# Fitting a Nanobody to a Gallibacterium Nucleotidyltransferase Domain

A protein surface that mixes exposed hydrocarbon with polar and charged groups poses a chemical problem: a binder must cover the nonpolar parts without leaving the others stripped of water and unpaired. Here that surface belongs to a polymerase beta nucleotidyltransferase domain-containing protein from Gallibacterium, and the binder is a 121-residue nanobody.

Target sequence: MCKLDIQPQHFEIVKQILRTYLPDYEVRAFGSRVKQTATTFSDLDLAVMSEKALSLRQLCEVEQAFSDSDLPWKVDVVDWATTTPAFQAIIMQKSIVIQQKPA

Starting nanobody: DVQLVESGGGLVQAGGSLRLSCAASGFTFGDYDMYWGRQAPGKGREWVSDISPSGDSTYYASSVKGRFTISRDNAKNTLYLQMNNLKPEDTALYYCVKRAVDEVKPGGFVWGQGTQVTVSS

Here is the predicted structure of the unmutated complex.
Amino acid sequence: MCKLDIQPQHFEIVKQILRTYLPDYEVRAFGSRVKQTATTFSDLDLAVMSEKALSLRQLCEVEQAFSDSDLPWKVDVVDWATTTPAFQAIIMQKSIVIQQKPA
Amino acid sequence: DVQLVESGGGLVQAGGSLRLSCAASGFTFGDYDMYWGRQAPGKGREWVSDISPSGDSTYYASSVKGRFTISRDNAKNTLYLQMNNLKPEDTALYYCVKRAVDEVKPGGFVWGQGTQVTVSS
């Protein structure tokens, strides 16, 4: 079973920031923390499953929130709507939903 | 090739003013929203302000509203940021930004090289 390689207290911080700044989006984790290849300080890679490009304001505000948090590693936020089909396939190969799109 | 070249940064005392410029080339400047962003040491990138293609609509981050004024001159392909009543918290590398439409990463953003603003107390 696929498991996100981060401490529970850090995961709560991530979830709180996502609810606050990106409440209307499904968000998936991917990359080394899903593939079980992360080191202690590896980035957390998130894909925001957008249908249209996020505004500069949305992107900067969520990235600022992660940067200002107590998380010990960087959070990379990828805007799904702006990625290539090849990169989208890489994300979907192994990812975990960490926030559901609201009904 | 899209080029965004910022200038006008420098060292200034708190309460002072600076005017930033961004020379744009490689695209039809008057067709695009334009943005200022900044990055303070040890922090992520922050949206500062944006302006509509015509210049009729302007928007500001709450931290700079009332102190900063974005403007553009479409005849000169130039974006401006007038910064008044500067505070130490405004210290950052300031970037001219545009949305990367019709490029490898549609909906992404192109950032310039940045111009340093340092506000001493």

All structures and binding outcomes here are computed predictions, not measurements. Numbering runs sequentially along each chain rather than by an antibody scheme.

Initially, binder residues Y35 (CDR1), W47 (framework), V97 and F109 (both CDR3) gather around target L56, on a helix. W47 also meets target R57 and C60, and framework W111 rests on C60. Each variant is made from, and compared with, the working design, the best so far. All replacements are in the binder.

## 1. K105->T + F109->L

Between the working design and the K105->T + F109->L variant, the better predicted binder is the working design. In CDR3, K105 has no steady contact, while F109 lies against target S55 and L56. The variant cannot be placed reliably. Losing the aromatic ring is a plausible cause, though neither replacement is tested alone.

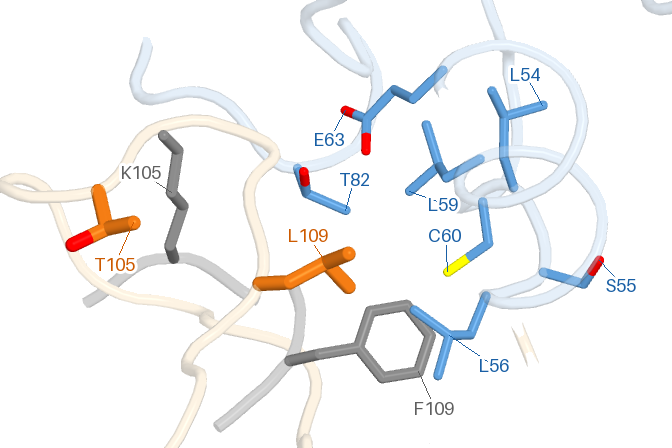
K105->T + F109->L near target S55, L56 and L59, with old side chains gray, new ones orange and target residues blue. Each close-up shows one of several predicted models, with close polar atoms joined by dashes; the discussion ignores those that don't recur across predictions.

## 2. Y35->H + K105->G

The Y35->H + K105->G variant's predicted affinity increases, and it becomes the working design. In CDR1, the smaller histidine ring meets target L56 as tyrosine does, and position 105 still has no steady partner. These contacts do not explain the gain, which might reflect ring fit or glycine's backbone freedom.

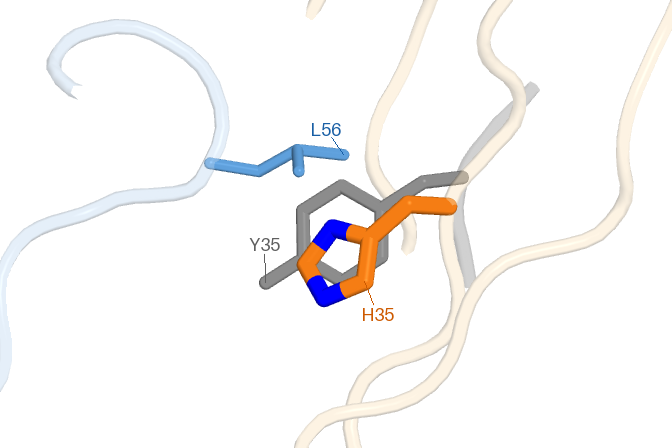
Y35->H beside target L56.

## 3. R99->N + F109->Y

R99->N + F109->Y is a predicted regression from the working design. In CDR3, R99 hydrogen-bonds to the backbone of target L54, whereas the shorter asparagine makes no lasting contact. Y109 bonds to the backbone of target L54 and L56 and still covers S55 and L56, but loses L59. The new bonds apparently fail to repay the losses.

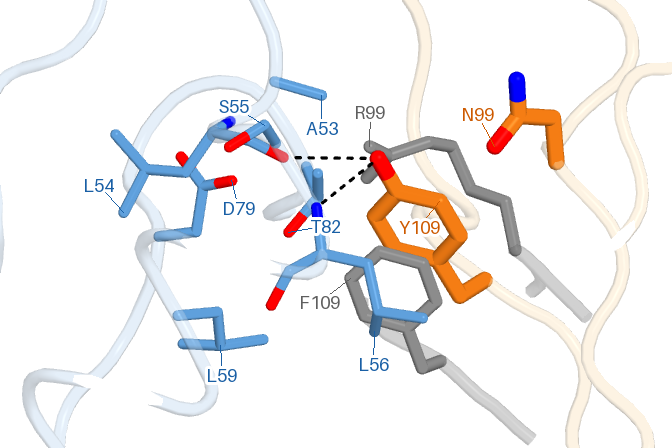
R99->N + F109->Y with target L54, S55, L56 and L59.

## 4. E103->N + G108->Y

Of the E103->N + G108->Y variant and the working design, the latter is expected to bind better. Both original CDR3 residues only graze target T82. N103 loses that touch, and Y108 adds bulk without improving on it. Such small contact changes leave the decline unexplained.

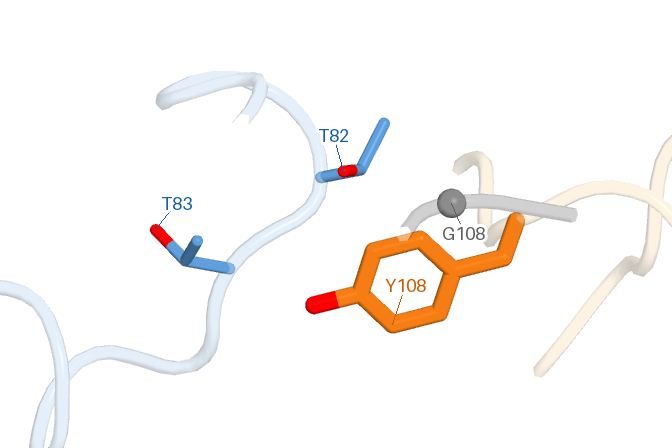
G108->Y near target T82 and T83.

## 5. G108->S + F109->Y

The G108->S + F109->Y variant's computed affinity decreases. S108 settles against target T82, and Y109 keeps the ring's packing while bonding to the backbone of target L54 and L56. However, binder R99 loses its own bond to L54, suggesting that tyrosine and arginine compete for this stretch of backbone.

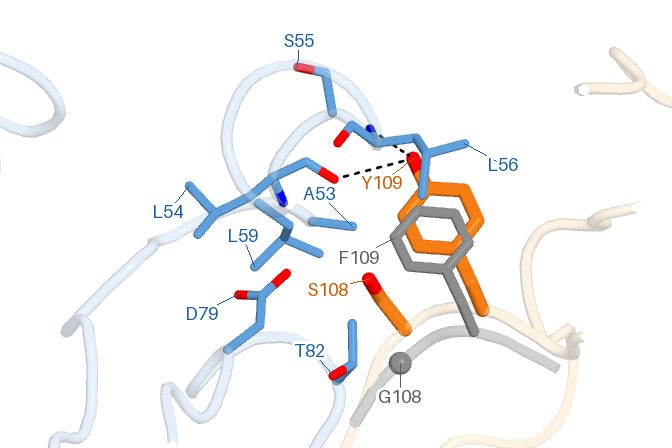
G108->S + F109->Y with target L54, L56 and T82.

## 6. R99->L + D102->N

R99->L + D102->N is a predicted improvement on the working design, and both replacements carry forward. L99 exchanges arginine's bond to target L54 for nonpolar contact with A53. Where D102 has no steady partner, N102 forms a backbone-to-backbone hydrogen bond with target T82.

More of CDR3 engages too: V101 packs against target T82, the G108 backbone bonds to T82, and G105 pairs its backbone with that of target T84. Removing the charged side chains may let the loop lie closer, although the gain belongs to the pair.

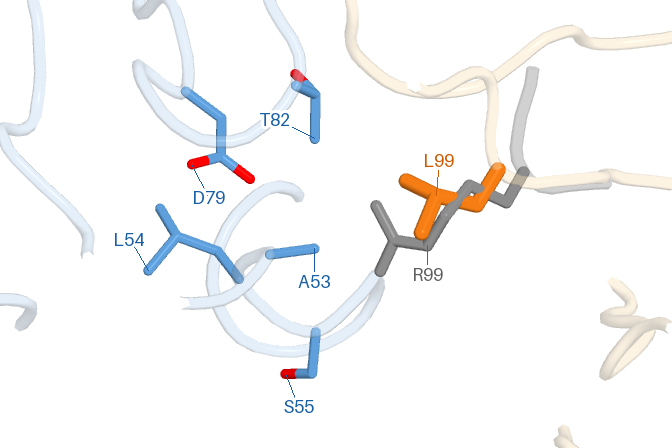
R99->L with target A53, L54 and T82.

## 7. P106->F + G107->L

Between the working design and the P106->F + G107->L variant, the working design is by far the better predicted binder. In CDR3, P106 rests on target F87, and G107 brushes T82 and T83. The variant has no dependable placement. Proline and glycine often shape turns, and these bulky replacements may disrupt one.

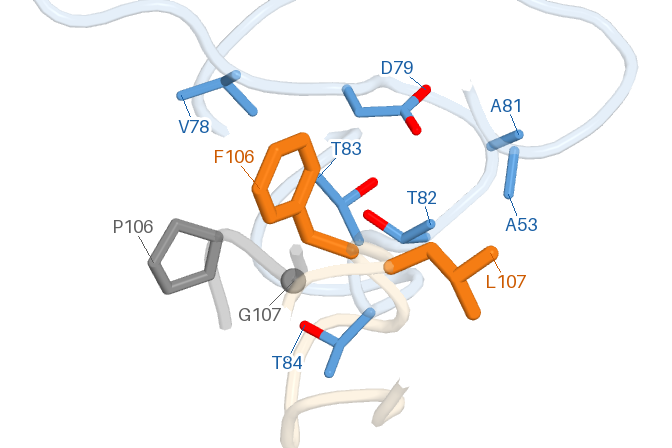
P106->F + G107->L laid onto the working design's pose, near target V78, T82 and T83.

## 8. H35->T + N102->T

The H35->T + N102->T variant's predicted affinity decreases sharply. H35 normally meets target L56, and N102 bonds to target T82, but no trustworthy complex emerges with the threonines. Threonine is short and branches next to its backbone, so it could disturb either region.

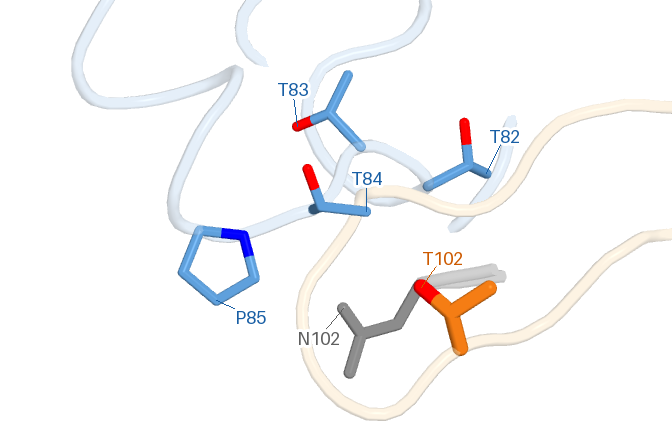
N102->T laid onto the working design's pose, near target T82 through P85.

## 9. L99->I + A100->T

L99->I + A100->T is a large predicted regression from the working design. Residue 99 shifts from target A53 to T82, while its CDR3 neighbor at 100 still only skims T82. Binder V101 loses its packing, and G105 its bond to target T84. Added branching near the backbone may displace the loop.

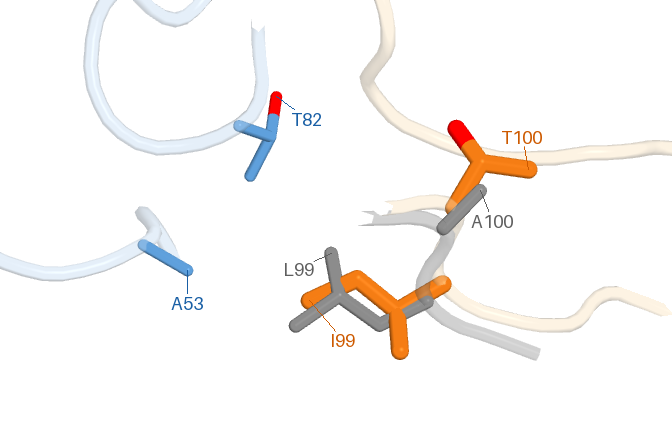
L99->I + A100->T with target A53 and T82.

## 10. L99->K + G105->K

Of the L99->K + G105->K variant and the working design, the latter is expected to bind far better. K99 still lies against target A53, but K105 loses the bond to T84. Binder V101, P106 and G108 also lose contacts, while V104 finds target F87 and G107 pairs backbones with target V77. The loop appears to adopt a less favorable arrangement.

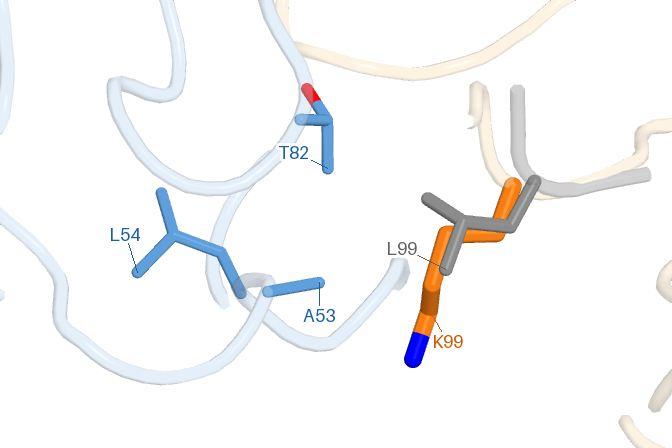
L99->K with target A53, L54 and T82.

## 11. Y32->S + N102->D

The Y32->S + N102->D variant's modelled affinity decreases. Position 32, in CDR1, has no steady target contact in either form. Restoring aspartate at 102 removes the backbone bond to target T82, the likelier cause. A side chain can evidently matter even where the backbone makes the contact.

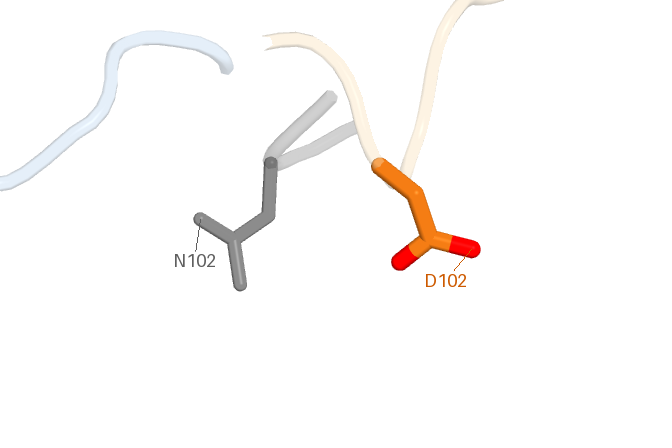
N102->D, with the old binder laid onto the new pose and no target residue near enough to draw.

## 12. A100->L + G108->Y

A100->L + G108->Y marks a steep predicted decline from the working design. Both positions lose touch with target T82, including G108's backbone bond. Binder G107 gains a backbone bond to T82, but N102 and G105 lose theirs, and L99 leaves target A53. The larger side chains probably do not fit the closely seated loop.

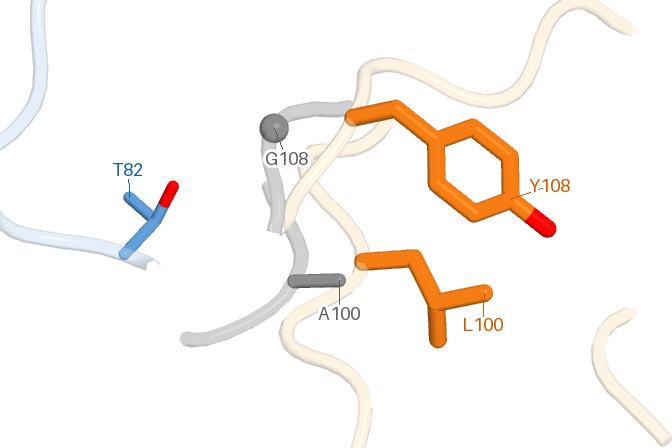
A100->L + G108->Y near target T82.

## 13. V101->W + G107->S

Between the working design and the V101->W + G107->S variant, the prediction strongly favors the working design. In CDR3, W101 loses valine's packing against target T82, and S107 only grazes T82. The backbone bonds of binder N102 and G105 disappear, as does a salt bridge from framework R45 to target E63, suggesting a disturbance beyond the loop.

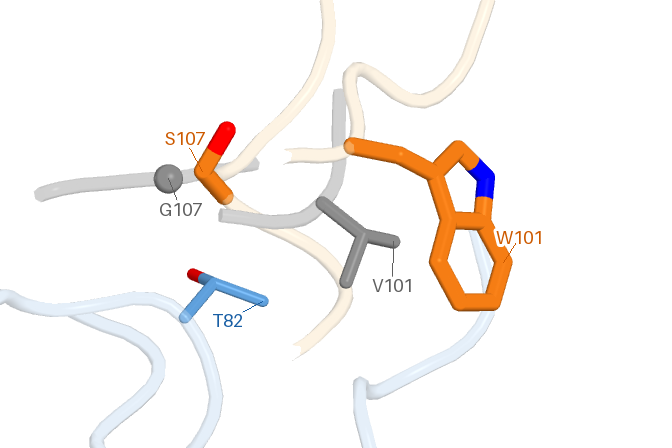
V101->W + G107->S near target T82, with the old binder laid onto the new pose.

## 14. N102->S + G105->M

The N102->S + G105->M variant's predicted affinity falls greatly. Both backbone pairings vanish: S102 merely brushes target T82 through T84, and M105 has no steady partner. Binder V101 and G108 also lose their hold on T82. The loop may need a conformation at 105 that glycine adopts most easily.

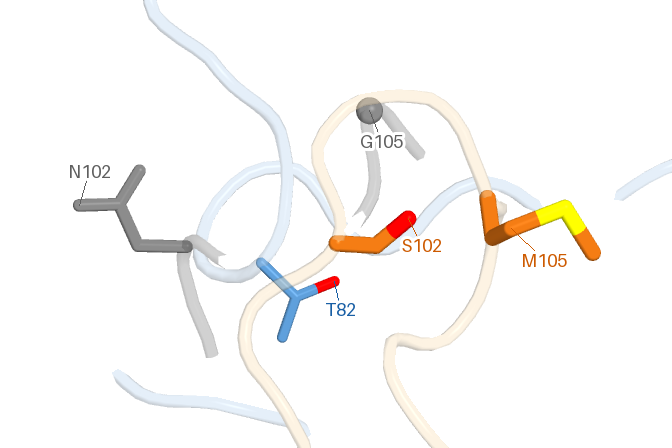
N102->S + G105->M near target T82, with the old binder laid onto the new pose.

## 15. A100->I + F109->I

A100->I + F109->I is a major computed regression from the working design. A100 scarcely meets target T82, whereas F109 covers S55, L56 and L59. The variant cannot be positioned with confidence. As in variant 1, an aliphatic side chain may substitute poorly for the ring, though bulk at 100 could contribute.

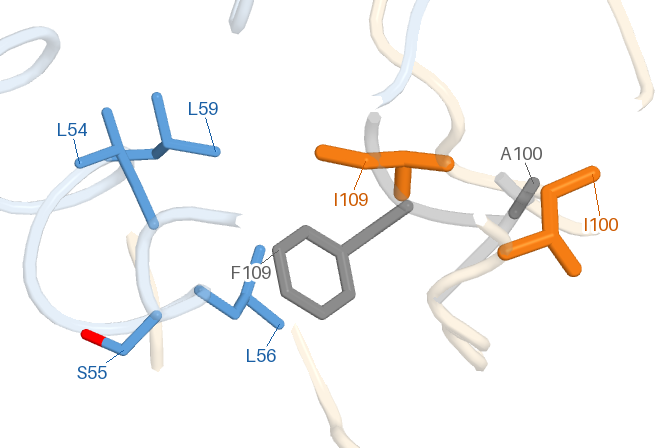
A100->I + F109->I with target S55, L56 and L59.

## 16. N102->I + G105->Y

Of the N102->I + G105->Y variant and the working design, the latter is much the better predicted binder. I102 packs against target T82 instead of bonding to it, and Y105 loses the bond to T84. Binder V101 and P106 lose their packing too. New nonpolar contact seems a poor exchange for backbone pairing.

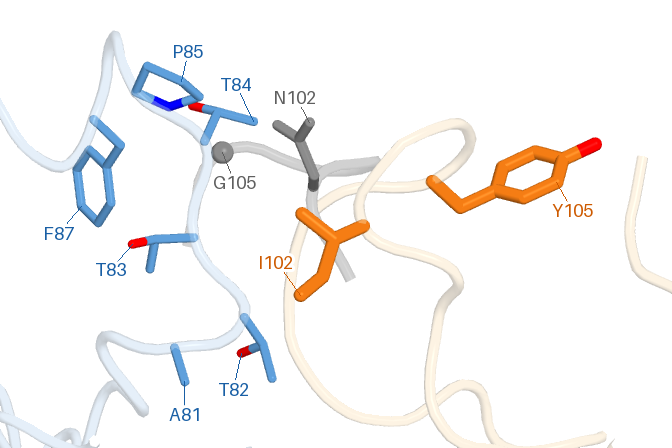
N102->I + G105->Y with target T82, T84 and F87.

## 17. P106->V + F109->Y

The P106->V + F109->Y variant's predicted affinity is roughly maintained, and the working design stays. V106 keeps contact with target F87, adds V78 and T83, and bonds through its backbone to T82 and T83. Unlike proline, valine has a backbone NH to donate. Y109 retains the ring's packing and bonds to the backbone of target L54 and L56. The contacts do not explain why these additions bring no gain.

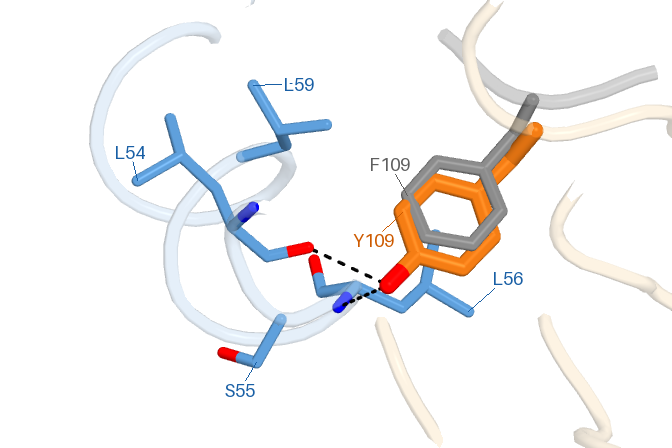
F109->Y with target L54, S55, L56 and L59.

## 18. G107->D + F109->Y

G107->D + F109->Y is a predicted step back from the working design. D107 reaches target L59 but brings its negative charge close to E63, and binder V101, G105 and P106 lose their contacts. Y109 interacts just as in variant 17, so charge repulsion or lost flexibility at 107 is the likelier cause.

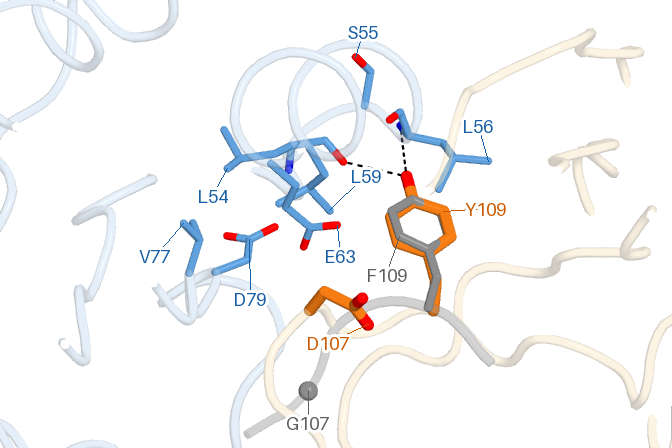
G107->D + F109->Y with target L54, L56, L59 and E63.

## 19. A100->F + N102->Y

Between the working design and the A100->F + N102->Y variant, the better modelled binder is the working design. F100 finds no steady partner, and Y102 trades the bond to target T82 for packing against T84. Binder V101, G105 and G108 lose their contacts, suggesting that the added rings unseat the loop.

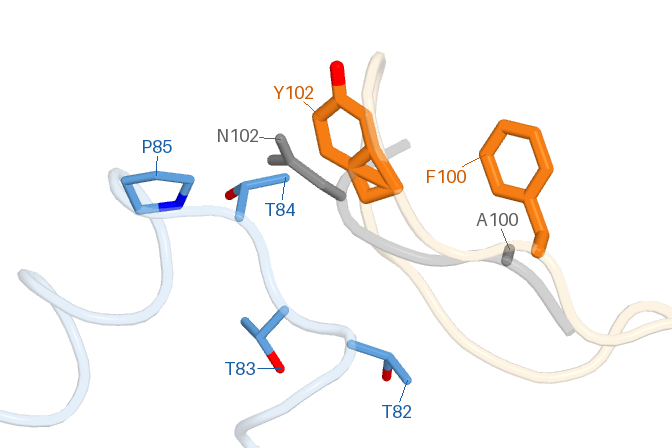
A100->F + N102->Y with target T82 through P85.

## What the target wants from a binder

The best design is variant 6, carrying Y35->H + R99->L + D102->N + K105->G. It is predicted to bind far better than the starting nanobody, with moderate confidence in the interface.

Final sequence: DVQLVESGGGLVQAGGSLRLSCAASGFTFGDYDMHWGRQAPGKGREWVSDISPSGDSTYYASSVKGRFTISRDNAKNTLYLQMNNLKPEDTALYYCVKLAVNEVGPGGFVWGQGTQVTVSS

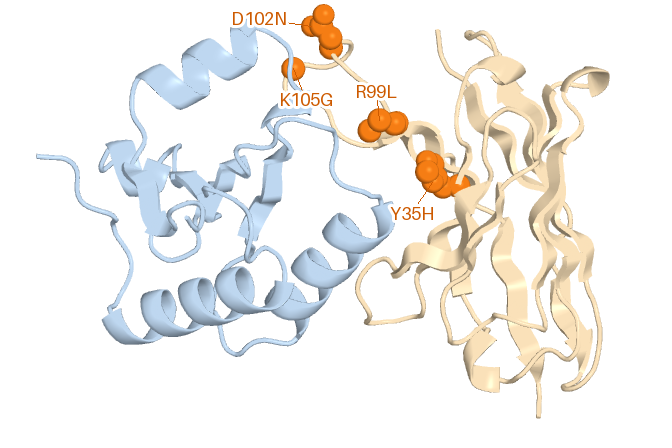
The final complex, with the target pale blue, the binder pale orange and side chains that differ from the start as orange spheres.

The predictions favor a largely nonpolar cradle around target L56, built from binder H35, W47, V97, F109 and W111. The tryptophans also cover target C60, and binder R45 pairs with target E63. An aromatic ring appears to suit position 109, although no variant with tyrosine there improves on its working design.

They also favor a CDR3 whose backbone lies along target T82 through T84. Binder N102 and G108 bond to T82, and G105 to T84, which points to neutral asparagine at 102 and glycine at the other two. Moderate nonpolar side chains support this arrangement: L99 on target A53, V101 on T82 and P106 on F87. Valine at 106 is tolerated alongside Y109.

Because replacements come in pairs, preferences at single positions remain inferences. With that caution, the predictions argue against aliphatic residues at binder position 109, added bulk at 100, 101, 105, 107 or 108, and negative charge near target E63. They favor preserving the loop's backbone hydrogen bonds over adding side-chain contacts at their expense.